Scientist: The target is the heat-shock protein Hsp20 from Campylobacterota, or possibly one domain of it: MSKIAKEVQKVEKKIEEGVVETAQKAKEALANVASHLPFANLSHNKAKEAFTIEVDLPGVKKEDISVNIEGDYLNVTGTRFMKEETKKEDYYLLESAYGKFARSFYLPEDIDRDSIDAQYKDGRLTLSFEKIAAKKRREVSVK

The starting minibinder is: NEYEELVEEYEEMIEDFQEAFEILKELPEEEAEEVADQAMLLMMASGFPKKLTSKSERAKKVAEEFKEIRKKFEEFKNQ

This is the structural model for those sequences.
Amino acid sequence: MSKIAKEVQKVEKKIEEGVVETAQKAKEALANVASHLPFANLSHNKAKEAFTIEVDLPGVKKEDISVNIEGDYLNVTGTRFMKEETKKEDYYLLESAYGKFARSFYLPEDIDRDSIDAQYKDGRLTLSFEKIAAKKRREVSVK
Amino acid sequence: NEYEELVEEYEEMIEDFQEAFEILKELPEEEAEEVADQAMLLMMASGFPKKLTSKSERAKKVAEEFKEIRKKFEEFKNQ
């Protein structure tokens, strides 16, 4: 083990630690973005090239939820009705908690619009997405 | 009002996306790709309601700024 080889390893370790700290700063900035996105859980299965967005809509009936695609956006709209026993003046802030709501999700060009699926269960709307498979891949059977 | 508060939240998100983008330019390719993947997922969840662009010039500016930062991340990933 040469003295030079040991010094190179020390420098490489310091560089790696600096990269980890720098990457963490970027992830912290993105965590701040996430803090503005209430009622949504996001996941990406990189191995399957699939995405899931979970939107928490407690107290909303499935029949009062609409999911539609317009252009590059998937729109979740609907109405959350206030329970009769809870009055408006009992809330400190109520403007968007009850009544009509609208949430839009941007769909990148590589998302397969036909793969989009929406399921609602126990107050949670689950949106599933897949990337576009390469369309030139066609196996035509000669029979 | 509720529209102004929502626009302010999007303005804050734009600043954070821009910070993340400036940082990823300093990262090695593997780490930068992780940041870019996470940013794109959050951008999907951060869709700016198109209705708001008709409410004020501030909202129009925010929508344009979102489009610009999104384009920067997409260009980075497609290089």

Colleague: All structures here are computed, and each verdict on binding is a prediction from the modeled interface, not a measurement.

Scientist: The first mutant has Glu26Gln and Met43Phe. The binder's Glu26 grazes the target's Thr22, and its Met43 grazes target Tyr106. Does predicted binding go up, down or stay flat?

Colleague: Up, so this becomes the current lead. Gln26 has no lasting target contact, and Phe43 still only brushes Tyr106. The contacts don't explain the gain, and neither substitution can be credited alone.

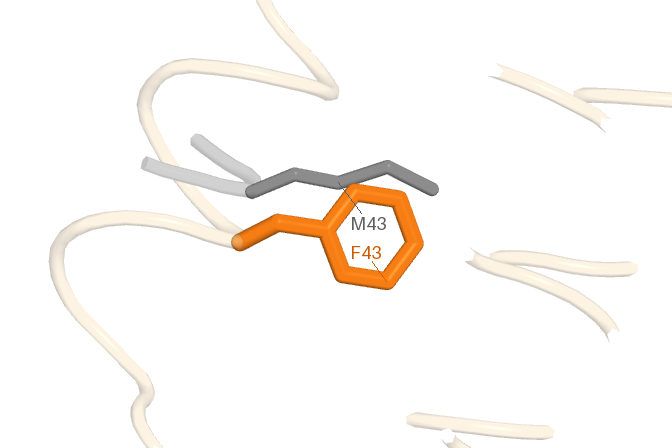
Met43Phe is shown with the old side chain gray and the new one orange; target residues are blue in close-ups, though none is near enough to be drawn here. Only one of the repeated predictions is pictured each time, with dashes for its possible hydrogen bonds; some don't hold up in repeat predictions, and the text doesn't count them.

Scientist: Next come Glu9Leu and Phe43Leu. Glu9 lightly touches target His36, as Phe43 does target Tyr106. Would they make predicted binding better or worse?

Colleague: Far worse. Leu9 settles against His36 while the binder's Glu12 loses its packing there, and Leu43 stays marginal to Tyr106. Those small shifts hardly account for such a drop.

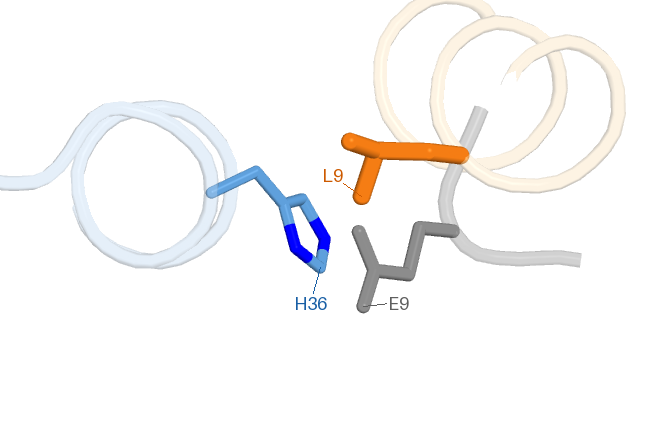
Glu9Leu is shown with target His36.

Scientist: Take Glu9Leu, again near target His36, with Gln79Asp, whose original residue makes no stable target contact. Is that predicted to be worse than the current lead?

Colleague: Yes, worse. Leu9 again rests on His36, and Asp79 stays clear of the target. The milder loss hints that removing Phe43 hurt the previous mutant, though the partner substitutions differ.

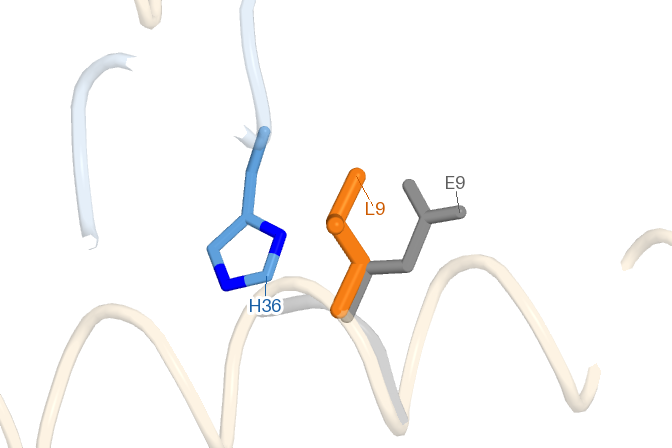
Glu9Leu is shown beside target His36.

Scientist: Lys77Arg alters a residue in the binder's third helix that sits near the like charge of target Lys131. Is the prediction up, down or flat?

Colleague: Up, and it joins the current lead. Arg77 remains near Lys131 but forms a salt bridge with target Asp110. Its longer reach and broad guanidinium group probably let it engage a carboxylate that lysine misses.

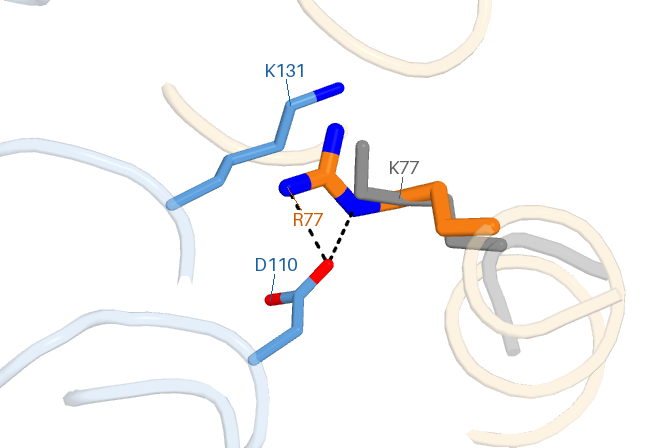
Lys77Arg is shown with target Asp110 and Lys131.

Scientist: Consider Glu34Asp with Glu74Leu. Glu34 makes salt bridges with target Lys27 and Lys46, while Glu74 lies against target Tyr106 and hydrogen-bonds to it. Would the modeled binding be better or worse?

Colleague: Better, so both are carried forward. Asp34 keeps those salt bridges. Leu74 leaves Tyr106 for target Glu109 and Asp110, and binder Arg77 now leans on target Lys131. Removing a negative charge near that acidic loop may help, but the substitutions aren't separated.

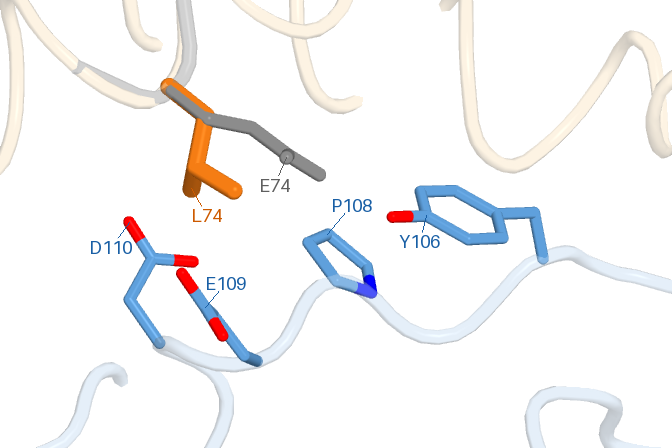
Glu74Leu is shown with target Tyr106, Pro108, Glu109 and Asp110.

Scientist: Asp34Pro replaces that partner of target Lys27 and Lys46. Is it expected to bind worse than the current lead?

Colleague: Yes, worse. Pro34 loses the salt bridges and merely skims Lys46. Glutamate and aspartate both pair with these lysines, so the missing charge is a likely cause. Proline may also strain the binder's second helix.

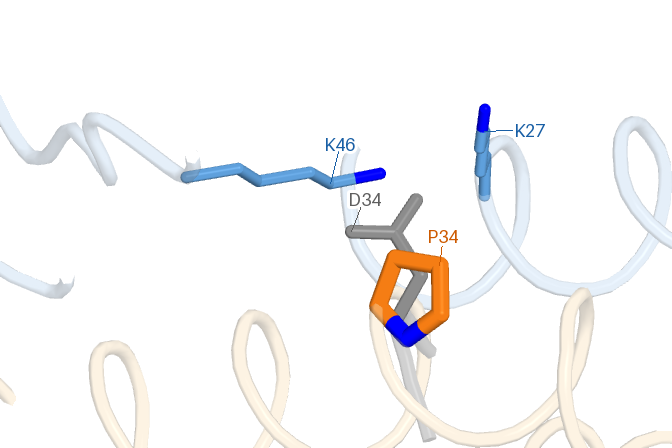
Asp34Pro is shown with target Lys27 and Lys46.

Scientist: What about Ala45Glu? Ala45 nestles against target Leu42 and Phe105, with a backbone hydrogen bond to target Arg103. Up, down or flat?

Colleague: Down, in the prediction. Glu45 gains a salt bridge with Arg103 and touches target Leu37, but gives up alanine's packing and hydrogen bond. A small side chain seems to suit this hydrophobic spot better than a long, charged one.

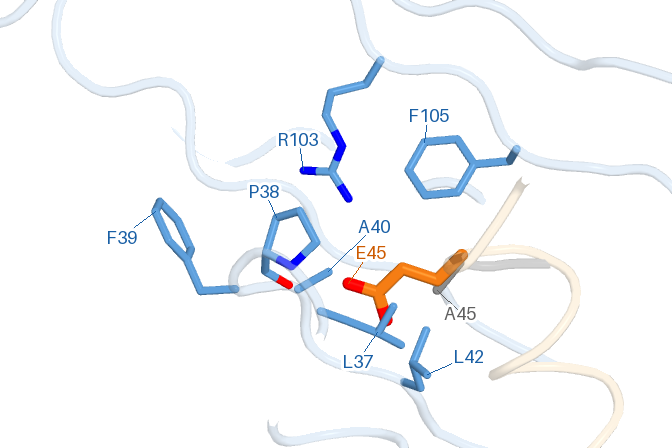
Ala45Glu is shown among target residues including Leu37, Leu42, Arg103 and Phe105.

Scientist: Glu12 sits against target His36 and hydrogen-bonds to it. Would Glu12Trp make the binder better or worse?

Colleague: Neither, by the prediction, so the current lead stands. Trp12 keeps the packing, and binder Glu9 takes over the hydrogen bond to His36, which may compensate.

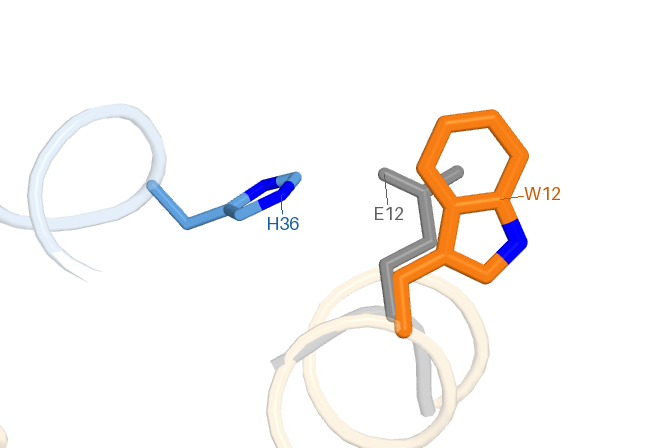
Glu12Trp is shown with target His36.

Scientist: Leu41Phe affects a residue in the second helix that contacts target Leu42, Phe51 and Phe129. Is the computed binding worse than the current lead's?

Colleague: Yes, far worse. Phe41 keeps those neighbors and adds target Ser43 and Ile53. However, binder Leu42 and Ala45 lose touch with the target's Leu42, and binder Met44 with Ile53. The rigid ring probably crowds the site and displaces the surrounding side chains.

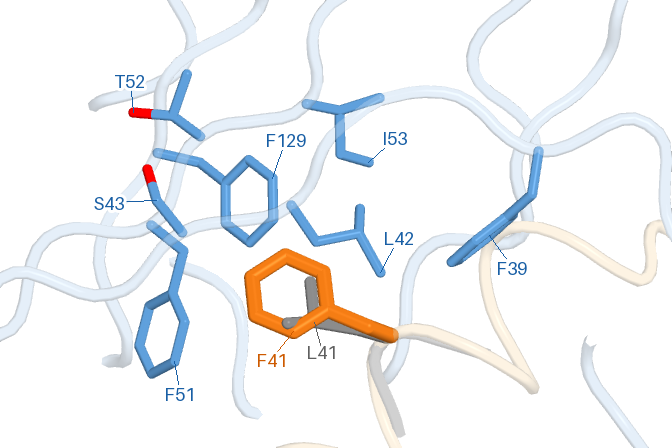
Leu41Phe is shown among target residues including Leu42, Ser43, Phe51, Ile53 and Phe129.

Scientist: Now Ile23Leu with Gln38Arg. Ile23 lies along target Thr22, Lys25 and Ala26, and Gln38 against target Leu30. Does predicted binding rise, fall or stay flat?

Colleague: It stays about flat, and neither is kept. Leu23 preserves isoleucine's contacts. Arg38 moves from Leu30 to the like-charged target Lys27, which loses its salt bridge with binder Asp34. That looks unfavorable, yet the pair shows no clear net cost.

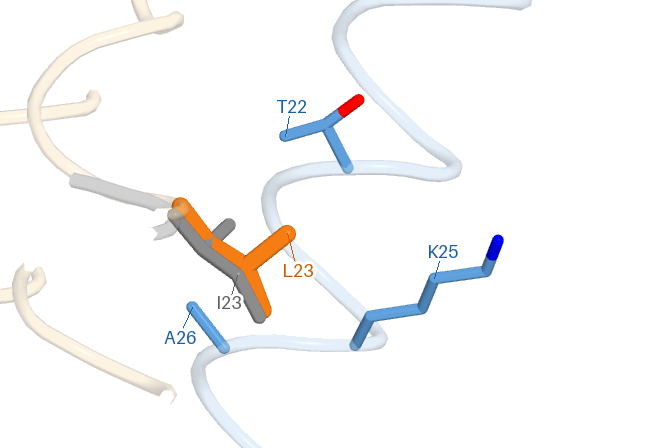
Ile23Leu is shown with target Thr22, Lys25 and Ala26.

Scientist: Another mutant combines Glu9Asp and Val35Glu. Glu9 just reaches target His36, and Val35 rests on target Ala26. Better or worse?

Colleague: Far worse, as modeled. Asp9 has no persistent contact. Glu35 forms a salt bridge with target Lys27 and meets target Leu30, while binder Phe17 loses Leu30 and binder Met13 loses target Val33. The new charge at position 35 may disrupt hydrophobic packing along this target helix, though Asp9 could contribute.

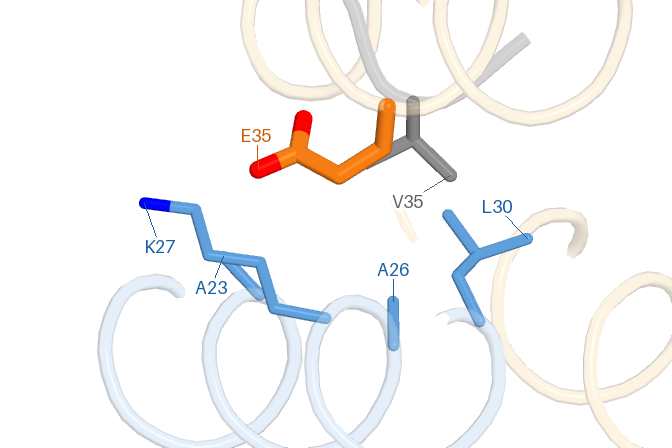
Val35Glu is shown with target Ala23, Ala26, Lys27 and Leu30.

Scientist: Ala20, in the first helix, touches target Leu30. Is Ala20Leu predicted to be worse than the current lead?

Colleague: No, they're comparable, and alanine stays. Leu20 reaches target Ala29 as well as Leu30, but binder Glu12 loses target His36 and binder Met13 loses target Val33. Gains and losses may simply cancel.

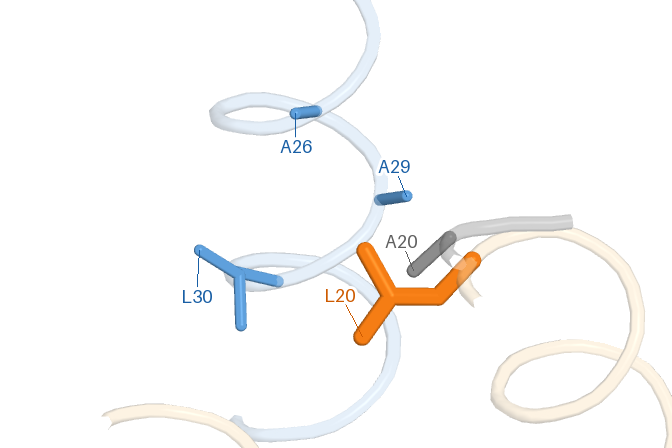
Ala20Leu is shown with target Ala26, Ala29 and Leu30.

Scientist: The binder's Leu42 sits among target Leu30, Val33, Ala34 and Leu42. With Leu42Tyr, is the prediction up, down or flat?

Colleague: Flat, so it isn't adopted. Tyr42 retains those contacts and adds target Leu37. This hydrophobic patch appears to have room for a ring without rewarding it.

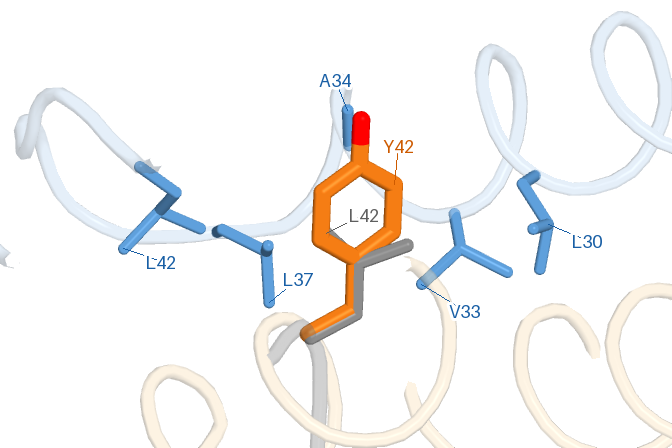
Leu42Tyr is shown with target Leu30, Val33, Ala34, Leu37 and Leu42.

Scientist: Take Asp37Arg with Gln38Lys. Asp37 touches target Phe51 and makes a salt bridge with target Lys131, while Gln38 contacts target Leu30. Would expected binding be better or worse?

Colleague: Far worse. Arg37 loses the salt bridge and shifts to target His44, close to target Lys46, while Lys38 sits near target Lys27. Binder Asp34 also loses Lys46. Repulsion from these lysines is plausible. Since the earlier Arg38 mutant held level, the charge reversal at 37 is the stronger suspect, though it isn't isolated.

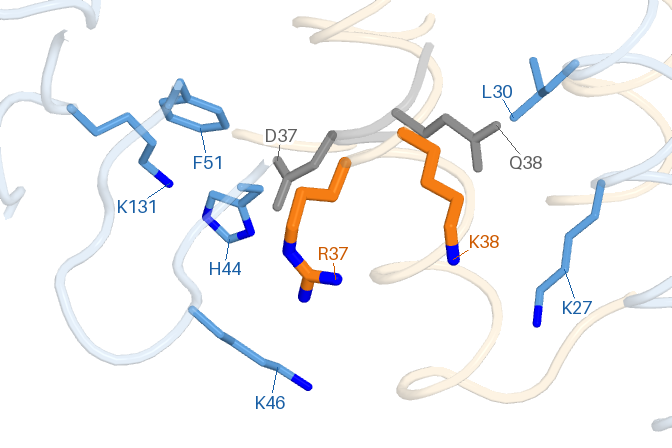
Asp37Arg and Gln38Lys are shown with target Lys27, Leu30, His44, Lys46, Phe51 and Lys131.

Scientist: How about Phe43Val with Asn78His? Phe43 brushes target Tyr106, and Asn78 grazes target Glu109 and Asp110. Is this worse than the current lead?

Colleague: Yes, predicted to be far worse. Val43 makes firmer contact with Tyr106, and His78 only skims Asp110. Binder Met44 loses target Ile53, and binder Arg77 loses its packing with target Lys131. Both mutants that remove Phe43 fall sharply, so its ring may support the binder's own structure, but each carries a second substitution.

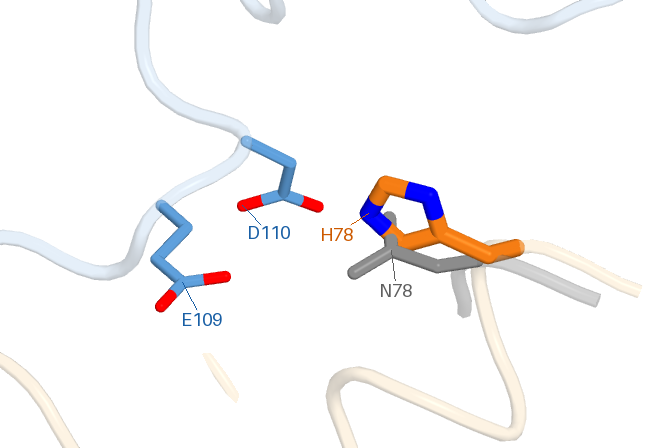
Asn78His is shown with target Glu109 and Asp110.

Scientist: Consider Glu33Val with Leu42Gln. Glu33 forms a salt bridge with target Lys131, and binder Leu42 occupies the patch of target Leu30, Val33, Ala34 and Leu42. Up, down or flat?

Colleague: Down, by the prediction. Binder Val33 hardly reaches Lys131. Gln42 hydrogen-bonds to Leu30's backbone and touches target Leu30, Val33 and Leu37, but loses the target's Ala34 and Leu42. The missing salt bridge, a polar group in a hydrophobic patch, or both could be responsible.

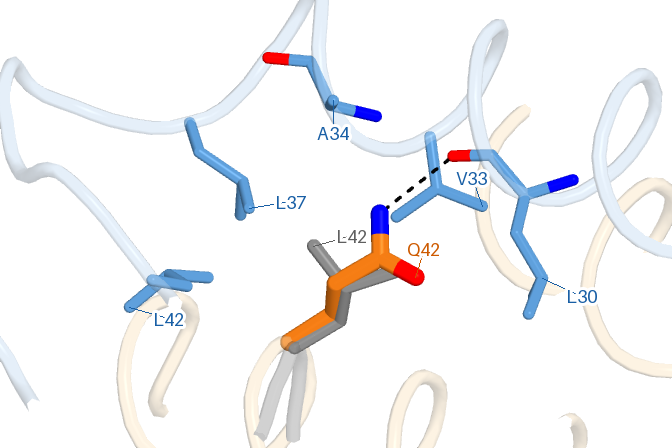
Leu42Gln is shown with target Leu30, Val33, Ala34, Leu37 and Leu42.

Scientist: Which design comes out best overall?

Colleague: The one carrying Glu26Gln, Glu34Asp, Met43Phe, Glu74Leu and Lys77Arg. It is predicted to bind far better than the start, with a confidently modeled interface. Its sequence is: NEYEELVEEYEEMIEDFQEAFEILKQLPEEEAEDVADQAMLLFMASGFPKKLTSKSERAKKVAEEFKEIRKKFLEFRNQ

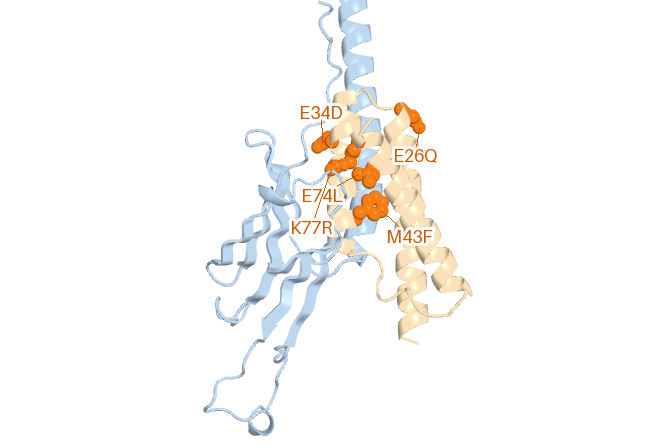
The final complex is shown with the target pale blue, the binder pale orange and the side chains that differ from the start as orange spheres.

Scientist: So what does this target want from a binder?

Colleague: The predictions favor a closely fitted hydrophobic center. Binder Met13, Phe17, Ala20, Ile23, Val35 and Leu42 cover the target's helical stretch from Thr22 to His36. Binder Leu41, Met44 and Ala45 meet the target's strands, where Met44 makes a backbone hydrogen bond with Tyr106. Position 41 prefers leucine to phenylalanine, and 45 prefers alanine to glutamate, whereas 12, 20 and 42 accept more bulk without benefit. Phenylalanine at 43 seems worth keeping despite its slight contact.

Around that center, the predictions favor matched charges: an acid at binder position 34 for target Lys27 and Lys46, arginine at 77 for target Asp110 and, less certainly, acids at 33 and 37 for target Lys131. Leucine at 74 fits beside the target's acidic loop. They disfavor proline at 34, extra bulk at 41 and probably a positive charge at 37. They also argue against trading hydrophobic packing for a salt bridge, at 45 and probably at 35.